# Minibinder design against an Actinomycetes deazaflavin-dependent oxidoreductase

The target is a nitroreductase family deazaflavin-dependent oxidoreductase from Actinomycetes.

Target sequence: MTNTQQPERQPGQQPAPQPSRFRRSVQPKLMKLANVPMRQVLALPVPTPLGSRLMLAHIVGRRTGKHYKQPISYVRDGDVLLTPGGGKWKLNLDPATPVRLRIRGHDHVASPELVRDQAEVTRLLAVMSAANPALQRFVPLPKDPDGSPDQKALAQAIRYGFCIVRWHLEDPAAA

Starting binder sequence: MDEIDRLEEALDEFAEELEEFEAAGISIEDAIEFMRSLLDELEDYGYEGTPIYKLIKEIYESLEAADAREQQ

The predicted pose of the binder on its target:
Amino acid sequence: MTNTQQPERQPGQQPAPQPSRFRRSVQPKLMKLANVPMRQVLALPVPTPLGSRLMLAHIVGRRTGKHYKQPISYVRDGDVLLTPGGGKWKLNLDPATPVRLRIRGHDHVASPELVRDQAEVTRLLAVMSAANPALQRFVPLPKDPDGSPDQKALAQAIRYGFCIVRWHLEDPAAA
Amino acid sequence: MDEIDRLEEALDEFAEELEEFEAAGISIEDAIEFMRSLLDELEDYGYEGTPIYKLIKEIYESLEAADAREQQ
């Protein structure tokens, strides 16, 4: 067996997919297909690699009382967790009503805070992007050349319901 | 017909398989097979660099880790 080195290709020089059609047409189908195994992984009573970045929120529909389990991303920021907004699941959140979160195999209780102040949202988006760059797929906002969100677009998104959920854990040391 | 249309057709076929899995109950082994097949399709279409591919791969690796632990 020879250990032959191949000439190195430049990193990231794959043919680019068609991002707008891929995002609008293909990505929702992939998310739907992945949700069943993802819920199973996140519900397990043991830690998994996926659970270091995703948790399972037990949501109760405000008008229907229907219970469902929503996979959501999180980033630890001191004693709180941060989740970017954009999904309709957050319409069922009430700051006075604690939510059960399954994090790395264990149940926790947290009170949601829906952050809509634009300066604070901008700051929190930077905190989350530094911790997990993949979170941009949950923040469909135009970016300025420096990578920060376009403030006009962000103001409009907040006006139409975008927010960041800040989770105040009942026992932050246990998470 | 372009590459996205062909991928959409393949995803429709996977949706039929997923409905059968949901109806029968999903084991860890079934979920691993399903996620491997989905990754294979995305790799064949050249989408390894996309954020959604990375998420699906993480689900697959988490399922494998959980399965290995149960077999011990």
């Amino acid at each position: 067996m020879t250990n032959t080195q191949q000439p190195e290709r430049q990193p990231g020089q794959q043919p680019a997919p068609q991002p707008s059609r891929f995002r609008r047409s293909v990505q929702p189908k992939l998310m739907k297909l992945a949700n069943v195994p993802m819920r199973q992984v996140l519900a397990l009573p043991v830690p998994t690699p996926l659970g270091s970045r995703l948790m399972l929120a037990h949501i109760v529909g405000r008008r229907t009382g229907k219970h469902y389990k929503q996979p959501i991303s999180y980033v630890r920021d001191g004693d709180v967790l941060l989740t970017p907004g954009g999904g309709k699941w957050k319409l069922n959140l009430d700051p006075a009503t604690p939510v059960r979160l399954r994090i790395r195999g264990h149940d926790h209780v947290a009170s949601p805070e829906l952050v809509r102040d634009q300066a604070e949202v901008t700051r929190l988006l930077a905190v989350m992007s530094a911790a997990n760059p993949a979170l941009q797929r949950f923040v469909p906002l135009p970016k300025d050349p420096d990578g920060s969100p376009d403030q006009k677009a962000l103001a409009q998104a907040i006006r139409y319901g975008f927010c960041i959920v800040r989770w105040h854990l009942e026992d932050p040391a246990a998470a | 017909m372009d590459e996205i249309d062909r991928l959409e057709e393949a995803l429709d076929e996977f949706a039929e398989e997923l409905e059968e899995f949901e109806a029968a109950g999903i084991s860890i082994e079934d979920a691993i097979e399903f996620m491997r097949s989905l990754l294979d399709e995305l790799e064949d279409y050249g989408y390894e660099g996309t954020p959604i591919y990375k998420l699906i791969k993480e689900i697959y690796e988490s399922l494998e880790a959980a399965d290995a632990r149960e077999q011990q």

All structures and effects described here come from computational predictions of the binding interface, and none has been measured.

## The binder's helices and the target's helical surface

The first variant of the binder combines F34V and E58D, and its predicted binding is much weaker than that of the starting design. In the start, F34 on binder helix 2 lies against target L33 and P37, while E58 on helix 3 touches target L50 and forms a salt bridge with R53. Both mutations shorten a side chain: valine lacks the breadth of the ring, and aspartate holds the same charge closer to the backbone. Lost reach could matter at either site, but the model cannot place this variant reliably and the two effects cannot be separated.

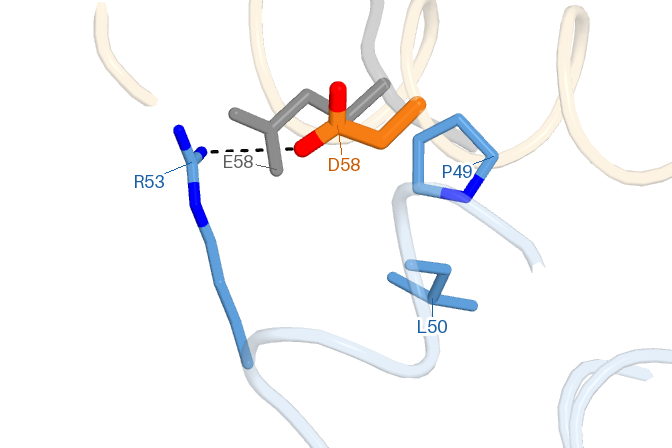
E58D is shown near target P49, L50 and R53, with the old side chain in gray, the new one in orange and the target's residues in blue. Each close-up shows one of several predicted models, with close polar atoms joined by dashes; some don't hold up in repeat predictions, and the text doesn't count them.

With I56S alone, the modelled interface deteriorates sharply. I56, on binder helix 3, rests against target L30, and serine replaces its branched hydrocarbon with a small polar group. No dependable binding arrangement emerges. A reasonable inference is that L30 needs a nonpolar partner here, though the isoleucine may also help hold the binder's helices together.

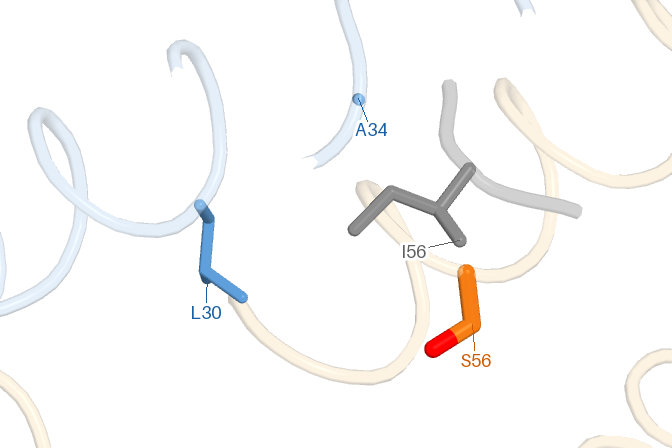
I56S is shown with target L30 and A34, the variant overlaid on the earlier design's pose.

Pairing F34Y with I59V makes the binder far less likely to bind, by the model. Tyrosine adds a hydroxyl to the ring that meets target L33 and P37. Valine takes a carbon from binder I59, which sits on helix 3 among target P37, M38 and L50. A polar group in nonpolar surroundings or a gap in the packing could each be costly, but the predicted complex is too uncertain to tell.

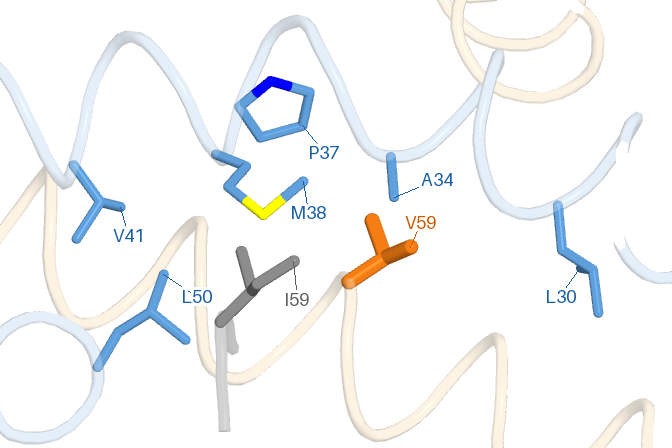
I59V is shown near target P37, M38 and L50, the variant overlaid on the earlier design's pose.

Next come I4V and L55M, and predicted affinity is much lower. I4, near the beginning of binder helix 1, contacts target Q18 and R21, and L55 on helix 3 contacts target M31. Both replacements stay hydrophobic, although valine is smaller and methionine is unbranched and more flexible. The model finds no convincing placement, and the original contacts do not explain so large a loss from such mild changes.

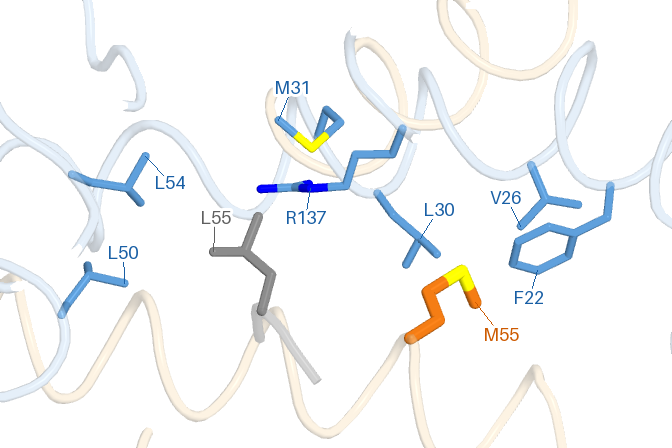
L55M is shown near target L30, M31 and L50, the variant overlaid on the earlier design's pose.

E8Y and L11W go in together on helix 1, and the modelled interaction gets much weaker. Binder E8 forms a salt bridge with target R21 and a hydrogen bond with S25, while L11 fits against target K29, L30 and L33. The mutations remove a negative charge and put bulky rings on successive turns of the helix. Crowding and lost polar pairing are both plausible, with no trustworthy structure to confirm either. The starting design remains the best design so far.

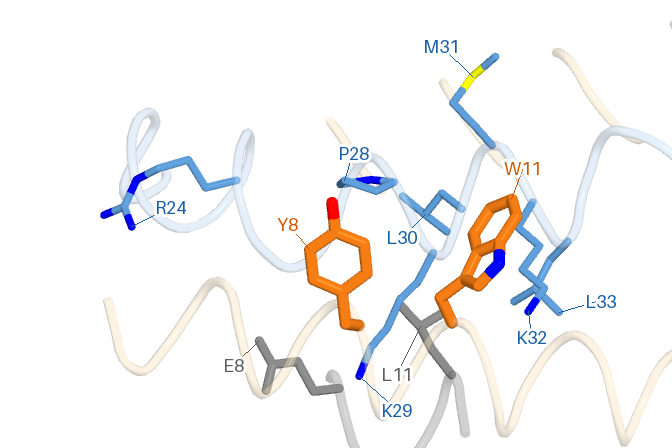
L11W and E8Y are shown near target K29, L30 and L33, the variant overlaid on the earlier design's pose.

## The end of helix 3 and the target's L44–V46 loop

The next variant carries only E70M, and the modelled interface improves. E70, near the end of binder helix 3, has no consistent contact with the target, whereas the methionine reaches L44 in a target loop. A long, flexible, nonpolar side chain probably suits that exposed leucine better than a carboxylate does.

Contacts also change farther away. Binder I4 now meets target F22 and V26, while binder I26 loses its contact with target V36 and binder Y47 loses target P17. The gain may therefore include a small resettling of the whole interface. E70M is carried forward.

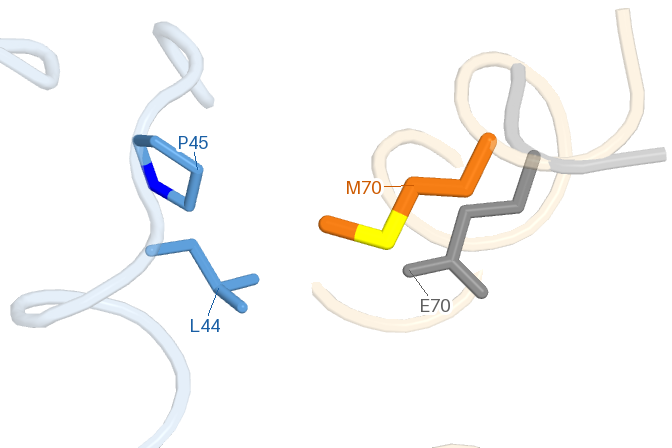
E70M is shown with target L44 and P45.

Adding L63F and R69A, both on helix 3, makes predicted binding much stronger. Binder L63 contacts only target V41, but the phenylalanine spreads across P37, Q40, V41 and L44. Its broad ring appears to cover surface that leucine leaves open. Binder R69 lies against target V46 and hydrogen-bonds to the backbone of P47, and alanine gives up both interactions.

Meanwhile, binder M70 gains contacts with target P45 and V46, perhaps using room left by the arginine. Binder I26 trades a backbone hydrogen bond to target Q40 for packing against that residue, and binder F34 draws away from target L33. The new ring is an appealing explanation, but neither mutation is tested alone, so the credit belongs to the pair. Both join E70M in the best design so far.

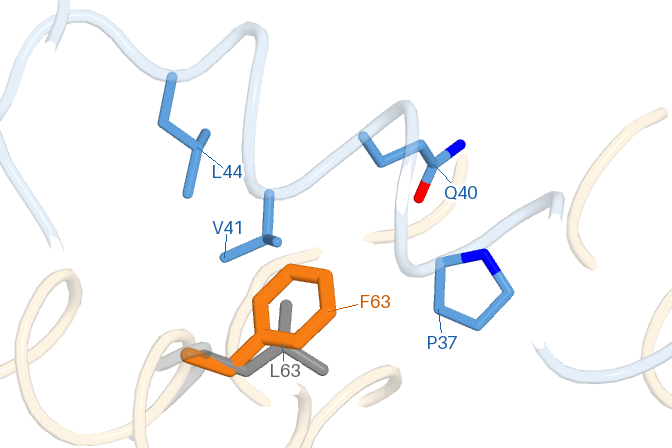
L63F is shown with target P37, Q40, V41 and L44.

## Helices 1 and 2 around target S25 to L33

On this background, L38Y gives a much lower predicted affinity. L38, on binder helix 2, only grazes target L30 and L33, and with tyrosine there the model no longer settles on a bound position. Light contact evidently need not mean spare room. The leucine may fill a snug nonpolar space between the binder's helices and the target, where a larger ring with a hydroxyl fits poorly.

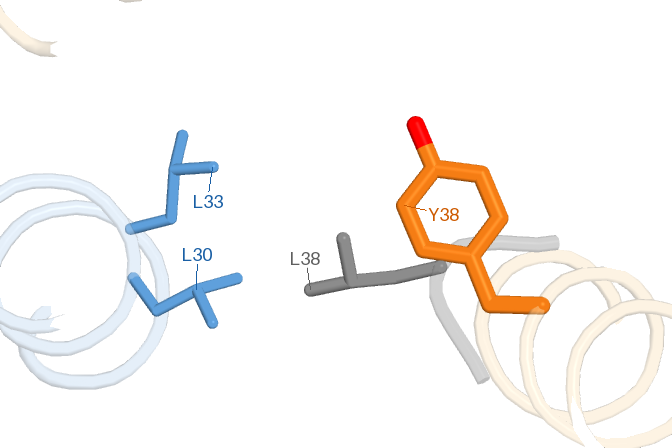
L38Y is shown with target L30 and L33, the variant overlaid on the earlier design's pose.

When L38E is combined with L55F, the modelled interface again deteriorates badly. Glutamate brings a charge to the position facing target L30 and L33, and phenylalanine enlarges the binder side chain that meets target M31. The resulting pose is unreliable. A preference for a medium-sized aliphatic residue at binder position 38 would fit both this result and L38Y, but L55F could be equally responsible here.

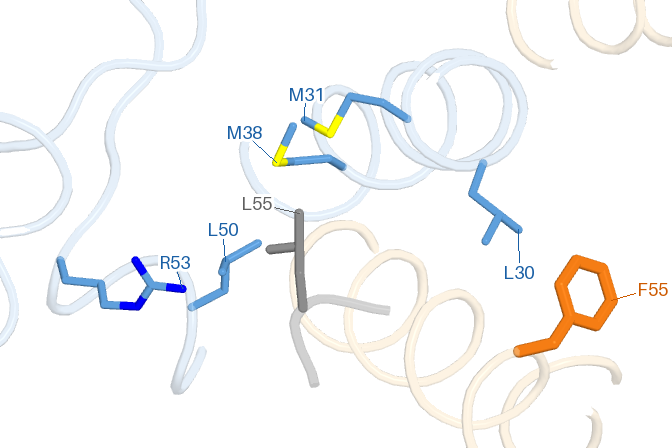
L55F is shown near target L30, M31 and M38, the variant overlaid on the earlier design's pose.

F34D by itself leaves the binder much less likely to bind, by the model. In the best design so far, F34 merely brushes target L33, so its direct contact hardly accounts for the loss of a well-defined complex. The ring may support the binder's own fold, or aspartate may be costly beside a nonpolar surface. The earlier variants containing F34V and F34Y are consistent with a need for phenylalanine here, though each carries a second mutation.

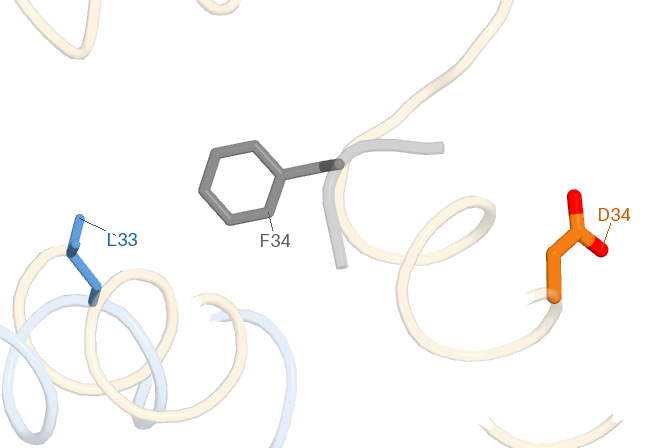
F34D is shown with target L33, the variant overlaid on the earlier design's pose.

For E8W, the modelled interaction gets far weaker. In the best design so far, binder E8 hydrogen-bonds to target S25 and lies against V26. Tryptophan cannot accept that hydrogen bond as a carboxylate does, and it needs considerably more space. The model offers no firm placement, but the result suggests that this position is better served by a slender polar side chain than by extra hydrophobic area.

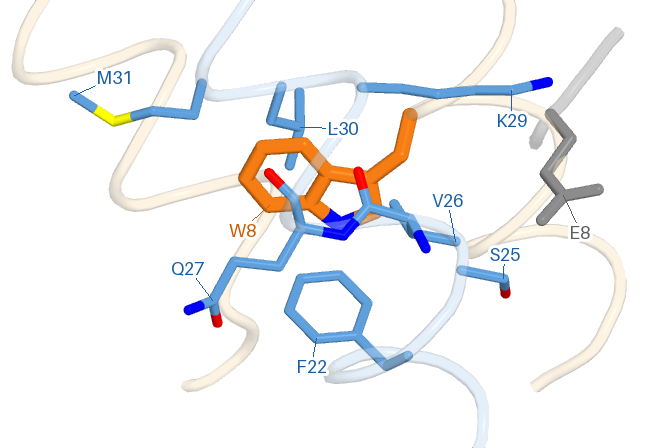
E8W is shown near target S25, V26 and K29, the variant overlaid on the earlier design's pose.

A variant with L11V and S62A has much weaker predicted binding. Binder L11 contacts target L30 and L33, and valine is both shorter and less comfortable in a helix. At the far end of the interface, binder S62 sits against target V41 and T48 and hydrogen-bonds to the backbone of L50, using a hydroxyl that alanine lacks. Either loss could matter, and the uncertain pose cannot distinguish them. None of the mutations made since L63F and R69A is kept.

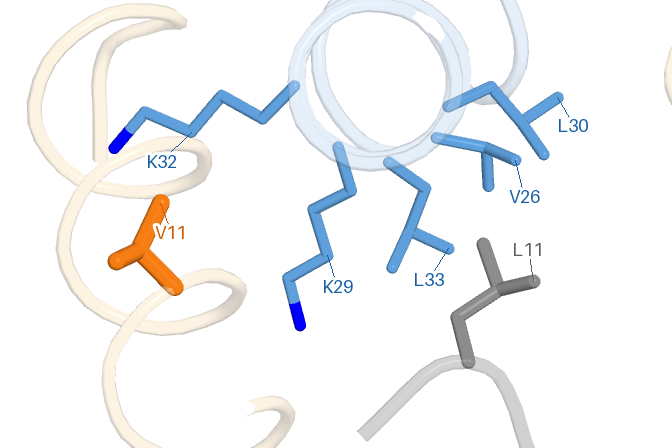
L11V is shown near target K29, L30 and L33, the variant overlaid on the earlier design's pose.

## The charged edges and the patch at target P37 and M38

With D5Q and I26S, predicted affinity is far lower. D5 on binder helix 1 forms a salt bridge with target R21, and I26, in the loop after that helix, rests on target Q40. Neither the glutamine nor the serine holds a consistent contact, and the binder shifts on the target. Removing a charge pair at one end and packing at the other may loosen the features that set its position, although their separate contributions are unknown.

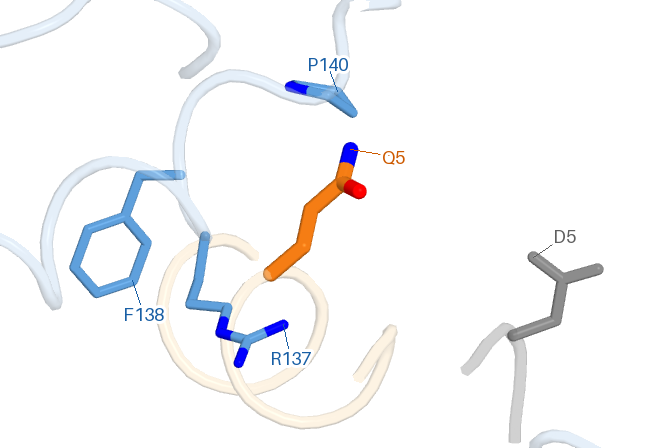
D5Q is shown with target R137, F138 and P140, the old binder overlaid on the new pose.

The combination of E8V and I59F causes a large deterioration in the modelled interface. Valine removes binder E8's hydrogen bond to target S25, and phenylalanine puts a rigid ring where binder I59 fits against target P37 and M38. The model is unsure how this variant would sit. Tyrosine, tryptophan and now valine at position 8 all appear in weaker variants, which points to the lost carboxylate more than to size alone. Crowding at position 59 could also explain this result.

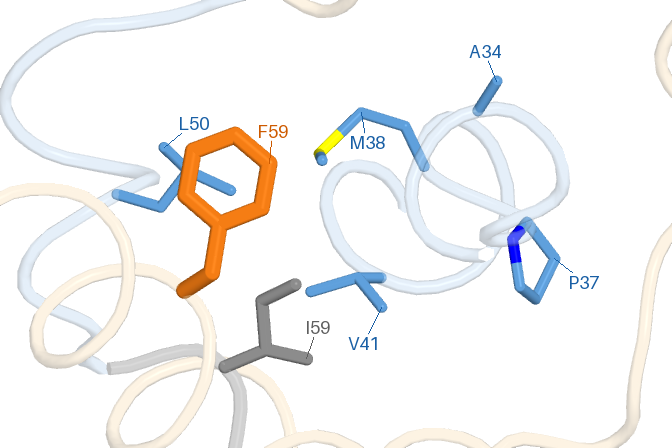
I59F is shown near target A34, P37 and M38.

E58D returns, this time with I59L, and the modelled interaction gets much weaker. Binder D58 keeps the salt bridge with target R53, so simple loss of that pairing is not the cause. Binder L59 retains target M38 but meets A34 in place of P37. The binder also shifts, with its S62 leaving target V41 and its F63 leaving target L44.

Leucine branches farther from the backbone than isoleucine, which may reseat helix 3. The shorter aspartate might equally pull the helix aside to reach R53. In either case, conserving charge and hydrophobicity does not preserve the fit.

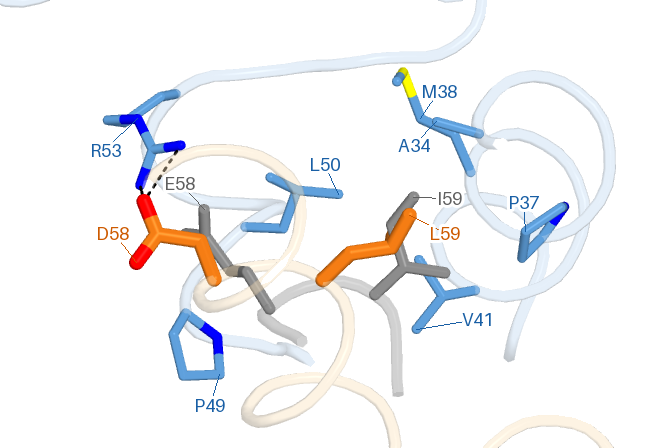
I59L and E58D are shown near target A34, P37, M38 and R53.

I26V with E58F is far less likely to bind, by the model. Valine trims the binder loop residue that contacts target Q40, and phenylalanine removes the charge that pairs with target R53. No reliable complex is predicted. Losing the salt bridge may contribute, but since the aspartate variants also fare poorly, any requirement at position 58 would involve length as well as charge. Neither position is ever changed alone.

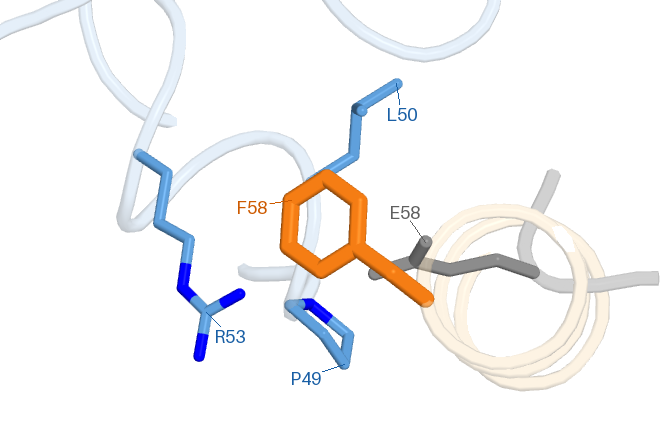
E58F is shown with target P49, L50 and R53.

## What the target wants from a binder

The best design overall carries L63F, R69A and E70M. Its predicted binding is much stronger than that of the starting design, and its interface is modelled with confidence.

Final binder sequence: MDEIDRLEEALDEFAEELEEFEAAGISIEDAIEFMRSLLDELEDYGYEGTPIYKLIKEIYESFEAADAAMQQ

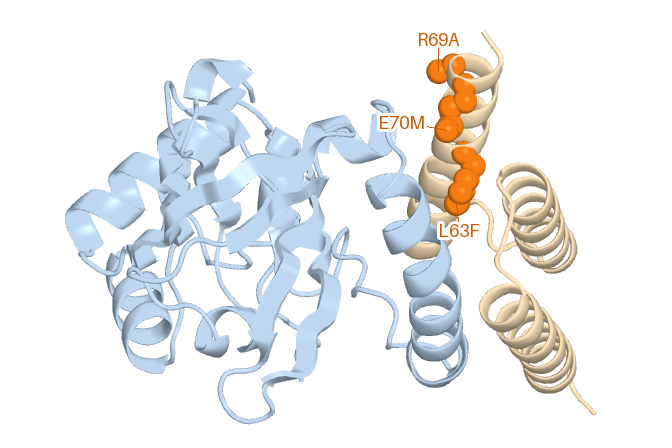
The whole final complex is shown with the target in pale blue, the binder in pale orange and the side chains that differ from the start as orange spheres.

The predictions favor closely fitted nonpolar side chains along the target's helical surface from F22 to V41. Binder I4, Y47 and I52 gather around target F22. L11, L42, I52 and I56 cover target L30, while L55 meets M31 and I59 meets P37 and M38. Single mutations argue for keeping hydrophobic residues at binder positions 34 and 56 and for leucine over tyrosine at 38, even though F34 and L38 touch the target only lightly.

The modelled gains come from extending this cover toward target L44, P45 and V46. They favor a flexible nonpolar side chain at binder position 70, and an aromatic ring at 63 together with a small residue at 69.

Around the nonpolar center, the favored design pairs binder D2 and D5 with target R21, D12 with K29, and E58 with R53. Binder E8 hydrogen-bonds to target S25, and S62 to the backbone of L50. Of these positions, only E8 is tested alone.

The predictions discourage adding charge or bulky rings around target L30 and L33, or trading the binder's acidic residues for hydrophobic ones where they already have a partner. They also warn against assuming that conservative swaps are harmless, since valine, leucine and phenylalanine at binder position 59 all appear in much weaker variants, though always alongside another mutation.